Side-chain changes in an antibody Fv designed against a Kineococcus enzyme

The target was an enzyme related to lactoylglutathione lyase, from Kineococcus, possibly a single domain of it: MPRVNAVTFLVRTGDGPDAVAWYSRLLGRGPDVSPLADLHEWELVPGAWLQVATGAAGVTPSSFRVRFGVADLTAAITAARDLGVAVKDPEVLPGTVAWTDLSDPWGNPLGLFQELAGSS

The starting Fv, numbered sequentially along each chain: VH: EVQLVQSGPEVKKPGASIKVSCRASGYTFTDDRITWVRQAPGQGLEWMGWIMLSNGVINSAQKFQGRVTMTTDTSTSTAYMEVRSLRSDDTAVYYCARREETEDGGNSLAYWGQGTLVTVSS VL: DIVMTQSPLSLPVTLGQPASISCRSSRGLSRGNYNAFLNWFQQRPGQSPRRLIHNASTRDSGVPDRFSGSGSRTDFTLKISRVEAEDVGVYYCMQSFRGPYTFGQGTKVEIK

Co-folded model of the target and the binder:
């Protein structure tokens, strides 16, 4: 196999304007590119893209969970809750990682995590 | 028939603000974006950002995020762009633009307003 | 940010002869099977820009067929097969692939 140099994560959603608004609030900006009227994309980090496909008549949630790594999980959880997103209290593996999961309005599994640096 | 009609030219002093309007007509496209582009005298084109008319979603260039506000009035199909704390290097023609209704998705700029000259001088 | 570089910046042309303008992006403007997110604009003196080409090679309605766009990934070209007097102005490429959307510096086309 040739060397992989990019990845994409596709989620399927219903109504286009509502889906774009929801993900824009979550990610803090509108889509970076919309290649089709029903396809909206954010480059989360160089070479990694979230694709939101809109307008599906019936939505089967994705079988993958997309977790977003953040510098401050507590702040991200607070910001998401202030926007009305249902987010559980984080689970913590001391010295390693903290994380929490959430879903978009169409049942697609998402999450937030923070890598914890060792003390010293 | 698509038309974008902008507010008239303005002269401002440094430190003031300017609010440019862009009224769209001739279509009912609900997820349409109004894009703002400026052009300083004798210079090239500079993308400022866009706002979606249907939901107010914004994407903008980082250099403008602290001083520029984009809003809409859906009852009049009008987009507004405000620049605060004007400086002399904000002197430019400010354009609004949008994509064609039948176009595939994306942020192409098919239709342009006539431009609004904003002059900032002491 | 994606940097767009046009060449040449000044293009004196002879009426009836072909002209070519190059645009290079600092990264690829295509994803999978989707068209390149590259646009060409003409700005005549004292006028608003007018889009000529979108998706790298798709000519806008009402644009004369002497204008054509080509290229992919990072290298794009606008061609005028037979330059007419009305083609005088500044030509800009623009990427609509990722915000902030960016323009090339412009190419001034003049009749020599």
């Amino acid at each position: 196999m040739p060397r992989v140099n990019a990845v994409t994560f596709l989620v399927r959603t219903g109504d286009g304007p509502d889906a774009v608004a929801w993900y824009s609030r979550l990610l803090g900006r509108g889509p970076d590119v919309s290649p089709l009227a029903d396809l909206h994309e954010w480059e989360l980090v160089p070479g990694a893209w979230l694709q939101v496909a809109t307008g599906a008549a019936g939505v089967t949630p994705s079988s993958f969970r997309v977790r977003f790594g953040v510098a401050d999980l507590t702040a991200a959880i607070t910001a998401a809750r202030d926007l009305g997103v249902a987010v559980k209290d984080p689970e913590v593996l001391p010295g390693t990682v903290a994380w929490t999961d959430l879903s978009d309005p169409w049942g697609n599994p998402l999450g937030l995590f923070q890598e914890l640096a060792g003390s010293s | 028939e698509v038309q974008l009609v902008q507010s008239g030219p303005e002269v401002k002093k440094p430190g003031a603000s300017i609010k440019v309007s862009c009224r769209a007509s001739g279509y009912t496209f609900t997820d349409d974006r109004i894009t703002w582009v400026r052009q300083a005298p004798g210079q090239g084109l500079e993308w400022m950002g866009w706002i979606m008319l249907s939901n107010g979603v914004i994407n903008s260039a980082q250099k403008f995020q602290g001083r520029v506000t984009m809003t809409t009035d859906t009852s009049t199909s009008t987009a507004y762009m405000e620049v605060r704390s004007l400086r002399s290097d904000d002197t430019a023609v400010y354009y609004c633009a949008r994509r064609e209704e039948t176009e595939d998705g994306g942020n192409s700029l098919a239709y342009w307003g006539q431009g609004t000259l904003v002059t900032v001088s002491s | 940010d994606i940097v767009m570089t046009q060449s040449p910046l000044s293009l004196p042309v002879t009426l009836g002869q072909p002209a070519s303008i190059s645009c290079r992006s600092s990264r690829g403007l295509s994803r999978g099977n989707y068209n390149a997110f590259l646009n060409w604009f003409q700005q005549r003196p004292g006028q608003s820009p007018r889009r000529l080409i979108h998706n790298a090679s798709t000519r806008d309605s009402g644009v004369p067929d002497r204008f054509s766009g080509s290229g992919s990934r990072t290298d794009f070209t606008l061609k005028i097969s037979r330059v007419e007097a009305e083609d005088v102005g500044v030509y800009y490429c623009m990427q609509s692939f990722r915000g902030p959307y960016t323009f090339g510096q412009g190419t001034k086309v003049e009749i020599k």

All structures and effects on binding described here were computed predictions, not measurements.

1. Light-chain R98K, in CDR-L3, was predicted to strengthen binding. Arg98 had rested against target Asp32 and formed a salt bridge with target Glu43. Lysine kept both and added close contact with Glu43, while heavy-chain Asn59 gained a hydrogen bond to the backbone of target Gly30. A smaller side chain may have fitted this acidic patch better. This mutant became the baseline.

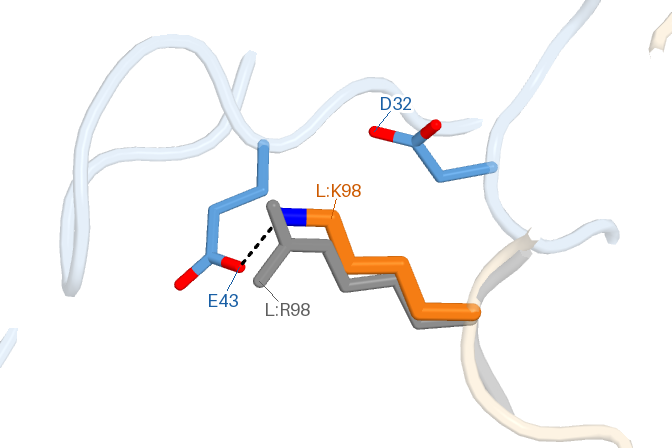
Light-chain R98K beside target Asp32 and Glu43, with the old side chain gray, the new one orange and target residues blue. Dashes in these pictures mark polar contacts in a single prediction; a bond that most other predictions lack is treated as absent in the text.

2. Heavy-chain R33P, in CDR-H1, was expected to reduce affinity. Arg33 had hydrogen-bonded to target Ser34, whereas proline, which has no hydrogen-bond donor, made no lasting contact. Heavy-chain Trp50 and Asn59 also lost hold of target Gly30, suggesting that the disturbance spread to CDR-H2.

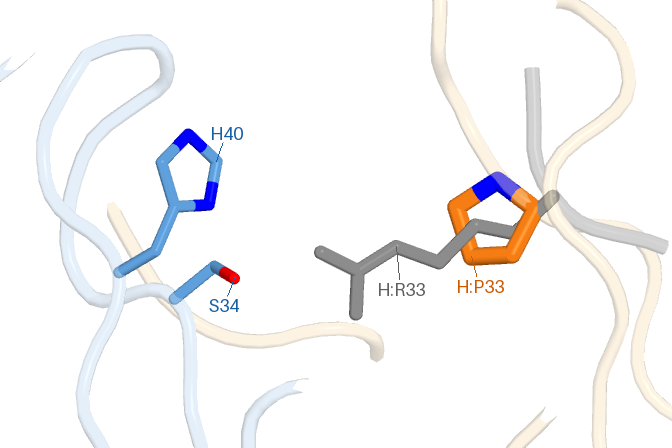
Heavy-chain R33P with target Ser34 and His40.

3. Together, heavy-chain I58T (CDR-H2) and G106F (CDR-H3) were predicted to be tolerated, with no clear gain. Both positions kept their main-chain hydrogen bonds, to target Gly30 and Ser34 respectively; such bonds need no particular side chain. The new ring also lay against target Ser34, Ala37 and His40, but the extra contact did not make a better design, and neither change was kept.

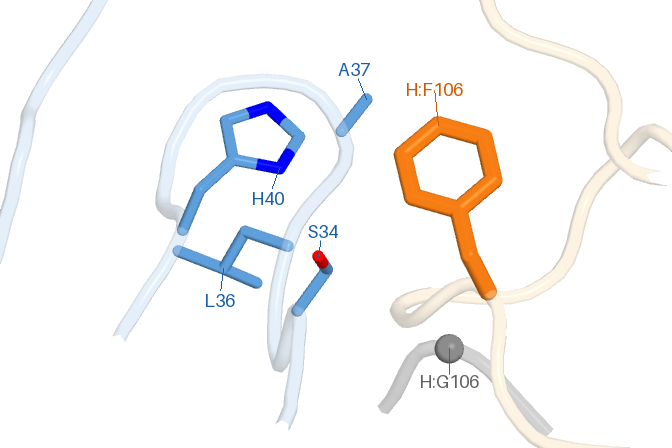
Heavy-chain G106F with target Ser34, Leu36, Ala37 and His40.

4. Combining heavy-chain G105S (CDR-H3) with light-chain R27L (CDR-L1) was predicted to be severely damaging. Gly105 had made a main-chain hydrogen bond with target Pro35, and Arg27 a salt bridge with target Glu43. The mutant could not be placed reliably on the target. Leucine cannot pair with a carboxylate, and serine restricts a backbone more than glycine does, so either change could have contributed.

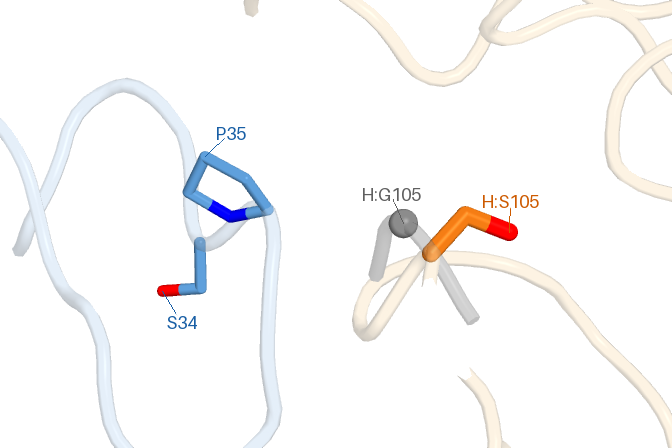
Heavy-chain G105S with target Ser34 and Pro35.

5. Light-chain K98H left predicted affinity about the same. Histidine still touched target Asp32 and Glu43, with a hydrogen bond to Glu43 replacing the salt bridge. Light-chain Tyr34 and Phe37 lost contact with target Pro35, and Tyr34 with target Leu36 too. A polar partner for Glu43 apparently sufficed at this position, but the baseline retained lysine.

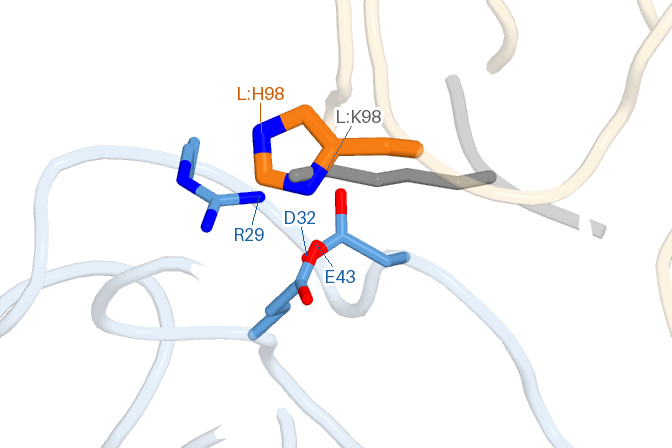
Light-chain K98H with target Arg29, Asp32 and Glu43.

6. On its own, light-chain R27N was predicted to weaken binding greatly, and no dependable model of the complex emerged. Asparagine is short and neutral, so it could not reproduce the salt bridge from Arg27 to target Glu43. Losing this arginine might therefore have been enough to explain mutant 4 as well.

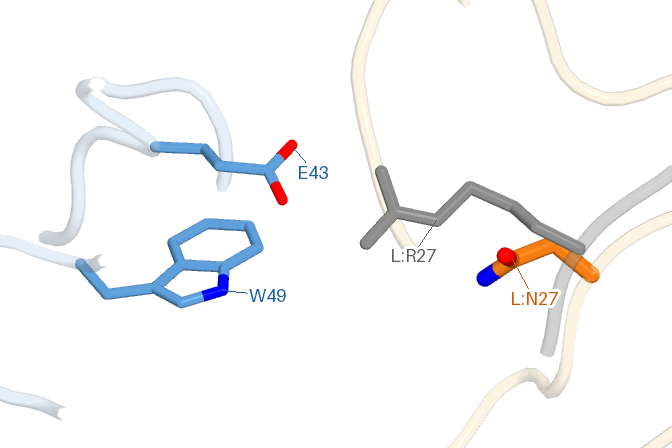
Light-chain R27N with target Glu43 and Trp49.

7. Heavy-chain N55E (CDR-H2) and light-chain S96D (CDR-L3) were jointly expected to reduce affinity. Asn55 had donated a hydrogen bond to the backbone of target Pro17. Glutamate merely leaned against target Pro17 and Ala21, and brought its negative charge near target Asp18. Light-chain residue 96 only grazed target Val33 before and after. Heavy-chain Asn59 and Gly106 also lost hydrogen bonds to the target backbone. Repulsion was a plausible cause, although neither change was tested alone.

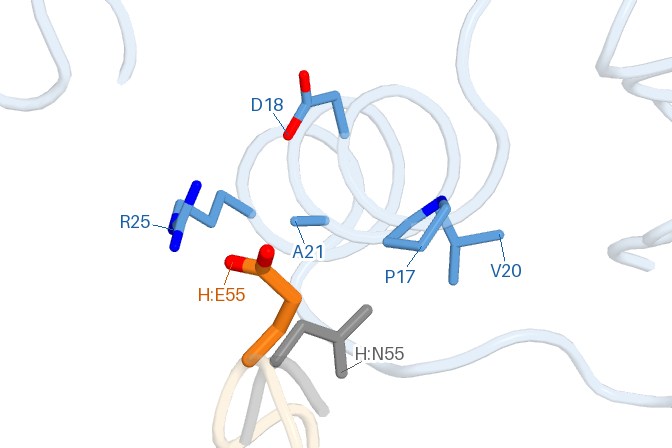
Heavy-chain N55E with target Pro17, Asp18, Val20, Ala21 and Arg25.

8. Heavy-chain T30K, in CDR-H1, was expected to enhance affinity. Lysine lay against target Pro17, as threonine had, and heavy-chain Met52 picked up contact with target Val20. Positive charge may have suited this largely acidic surface, but no new salt bridge appeared, and the contacts did not clearly explain the gain. The baseline now carried this change and light-chain R98K.

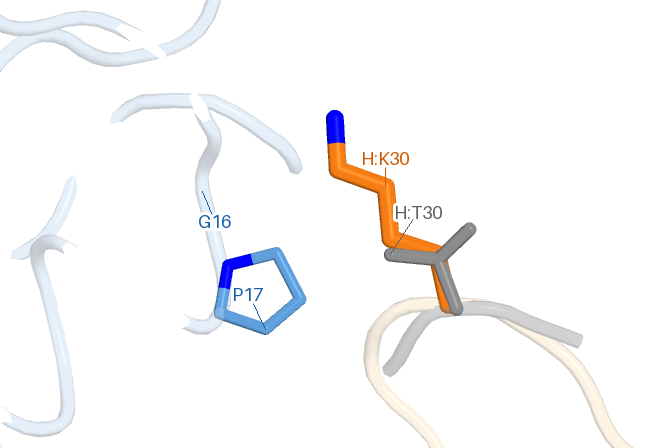
Heavy-chain T30K with target Gly16 and Pro17.

9. Light-chain R27H was predicted to be damaging. Histidine, shorter than arginine and mostly uncharged, lost the salt bridge to target Glu43 and found no stable partner. Light-chain Lys98 slipped off target Asp32, and heavy-chain Met52 off target Val20. A new hydrogen bond from heavy-chain Asn59 to Asp32 evidently did not compensate.

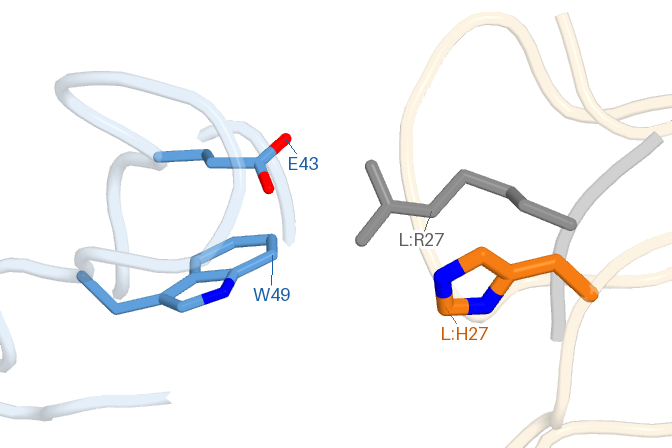
Light-chain R27H with target Glu43 and Trp49.

10. Heavy-chain V57Y, in CDR-H2, was expected to reduce affinity sharply. Valine had nestled against Val20, Ala21 and Ser24 on a target helix. With tyrosine, the way the Fv docked became uncertain, so no new contacts could be assigned. The large ring probably had no room in a spot that suited a compact, nonpolar group.

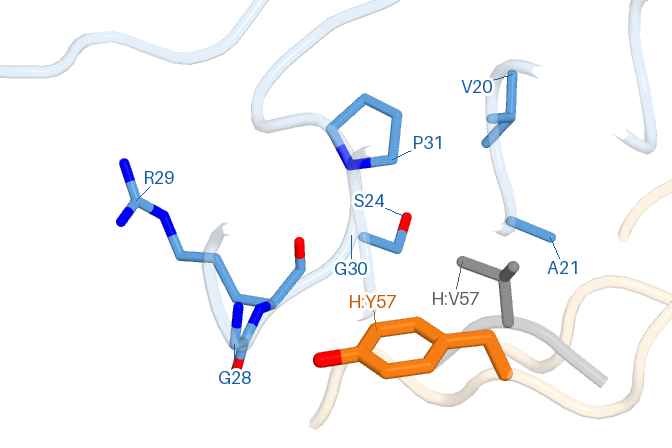
Heavy-chain V57Y with target Val20, Ala21, Ser24 and the Gly28 to Pro31 stretch.

11. With heavy-chain D31T, in CDR-H1, binding was predicted to weaken. Aspartate had only brushed target Ser34 and His40. Threonine sat more firmly against His40, while light-chain Phe37 lost contact with target Pro35. These small shifts offered no clear reason for the decline.

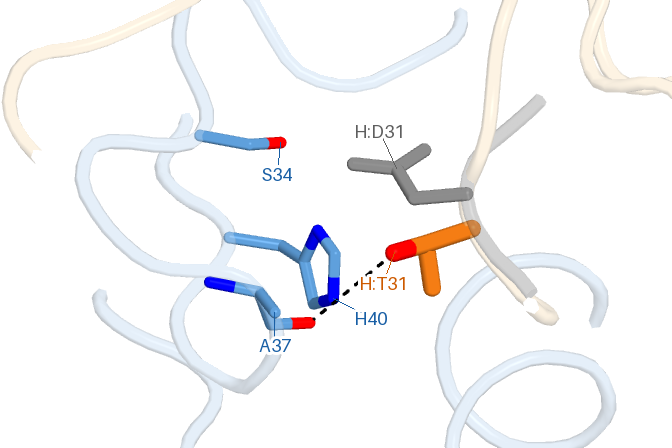
Heavy-chain D31T with target Ser34, Ala37 and His40.

12. Light-chain R27K was predicted to weaken binding. Lysine preserved the salt bridge to target Glu43, and the only contact lost was between heavy-chain Met52 and target Val20. Charge alone thus seemed insufficient: arginine's longer reach and broad, hydrogen-bonding guanidinium group may have mattered. The same swap had been favorable at light-chain position 98, facing the same glutamate.

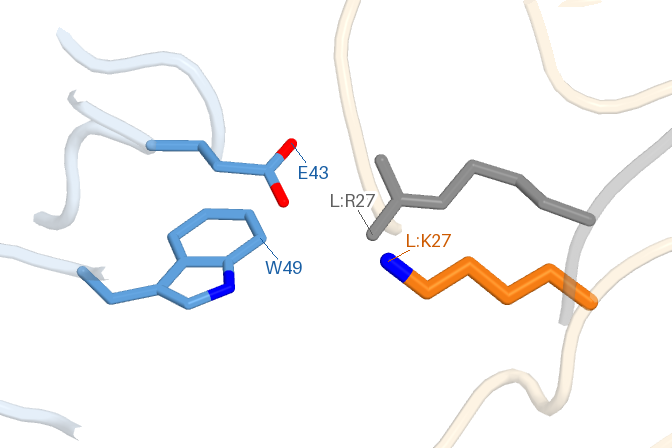
Light-chain R27K with target Glu43 and Trp49.

13. Light-chain R31V, in CDR-L1, was predicted to be tolerated. Valine gave up the salt bridge to target Glu41 but stayed against target Trp49. Meanwhile, heavy-chain Asn55 moved its hydrogen bond from the backbone of target Pro17 to target Asp18. Nonpolar contact with the tryptophan may have counted for more than the charge pair. With no clear gain, the baseline kept arginine.

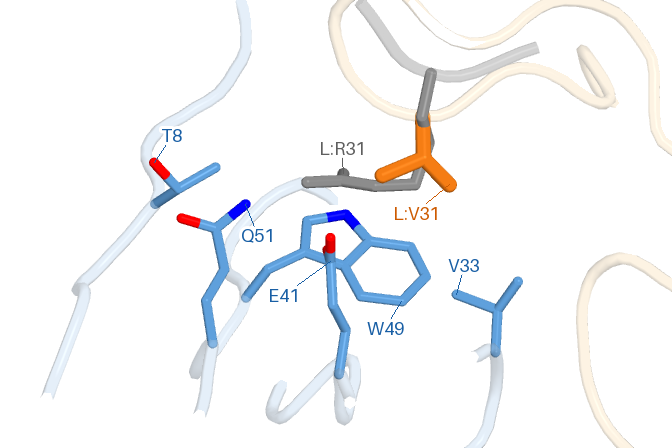
Light-chain R31V with target Thr8, Val33, Glu41, Trp49 and Gln51.

14. The heavy-chain pair R33K and G105S was expected to reduce affinity. Lysine maintained the hydrogen bond to target Ser34. However, Gly105 and Gly106 had both bonded to the Ser34 backbone in the baseline, and those bonds disappeared, leaving Ser105 only lightly touching target Pro35. This suggested that CDR-H3 relied on glycine's flexibility, although a cost from R33K could not be excluded.

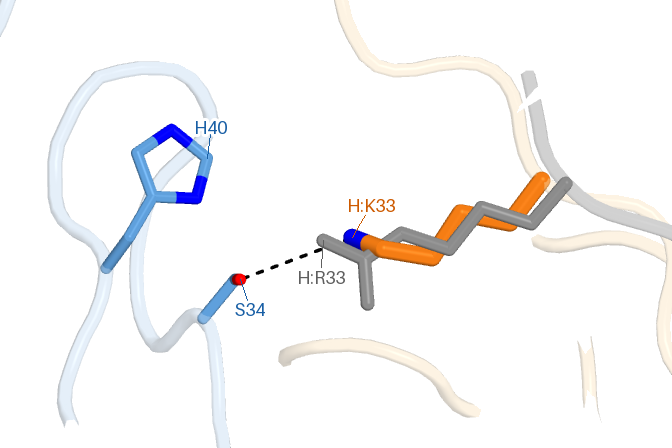
Heavy-chain R33K with target Ser34 and His40.

15. Heavy-chain E103K (CDR-H3) together with light-chain F97L (CDR-L3) was predicted to be advantageous. Glu103 had made no persistent contact, and lysine just reached target Pro35. Leucine took over phenylalanine's contact with target Trp49. Light-chain Arg31 gained a hydrogen bond to target Thr8 and heavy-chain Asn55 met target Ala21, while heavy-chain Met52 lost target Val20 and Gly106 lost its bond to target Ser34. Reversing the charge near an acidic surface may have helped, as may leucine's fit, but the effects could not be separated. Both changes were kept.

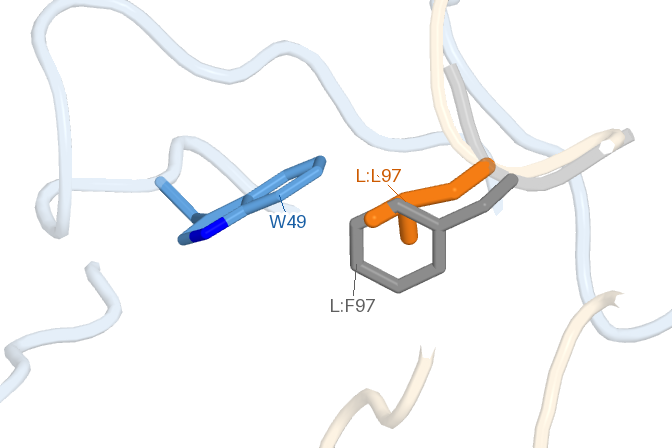
Light-chain F97L with target Trp49.

Mutant 15 was the best design overall, carrying heavy-chain T30K and E103K and light-chain F97L and R98K. It was predicted to bind far better than the starting Fv, with moderate confidence in its modelled interface. Its sequence was: VH: EVQLVQSGPEVKKPGASIKVSCRASGYTFKDDRITWVRQAPGQGLEWMGWIMLSNGVINSAQKFQGRVTMTTDTSTSTAYMEVRSLRSDDTAVYYCARREETKDGGNSLAYWGQGTLVTVSS VL: DIVMTQSPLSLPVTLGQPASISCRSSRGLSRGNYNAFLNWFQQRPGQSPRRLIHNASTRDSGVPDRFSGSGSRTDFTLKISRVEAEDVGVYYCMQSLKGPYTFGQGTKVEIK

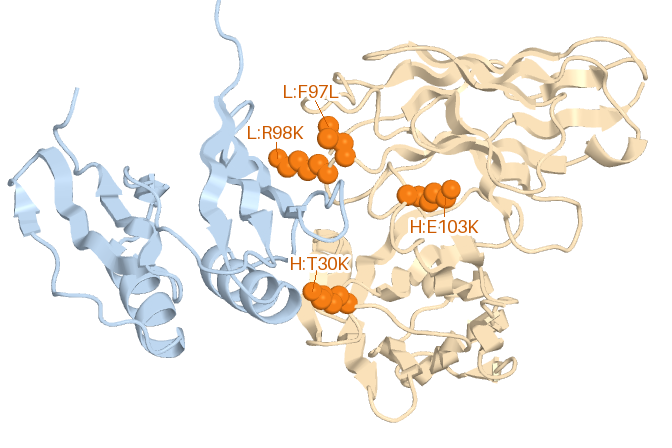
The final complex, with the target pale blue, the binder pale orange and side chains that differ from the start as orange spheres.

On the light chain, the predictions favored two partners for target Glu43: specifically arginine at position 27, and lysine or histidine at 98. Target Trp49 suited nonpolar contact from positions 31 and 97, with neither a charge at 31 nor a ring at 97 required. Light-chain Tyr34 and Phe37 covered the target's Val33 to Leu36 stretch, and Tyr101 bonded to the backbone of target Asp32, though these were never varied.

On the heavy chain, the predictions favored a small nonpolar residue at 57 against the target helix, and hydrogen-bond donors at 33 and 55 for target Ser34 and Pro17. Heavy-chain Trp50, Asn59 and the main chain of residue 58 held target Gly30 and Pro31. Lysine was favored at heavy-chain 30 and, alongside light-chain Leu97, at 103.

The predictions argued against replacing light-chain Arg27, and against bulk at heavy-chain 57, proline at 33 or threonine at 31. More tentatively, since these came from paired changes, they disfavored negative charge near target Asp18 and the loss of heavy-chain Gly105.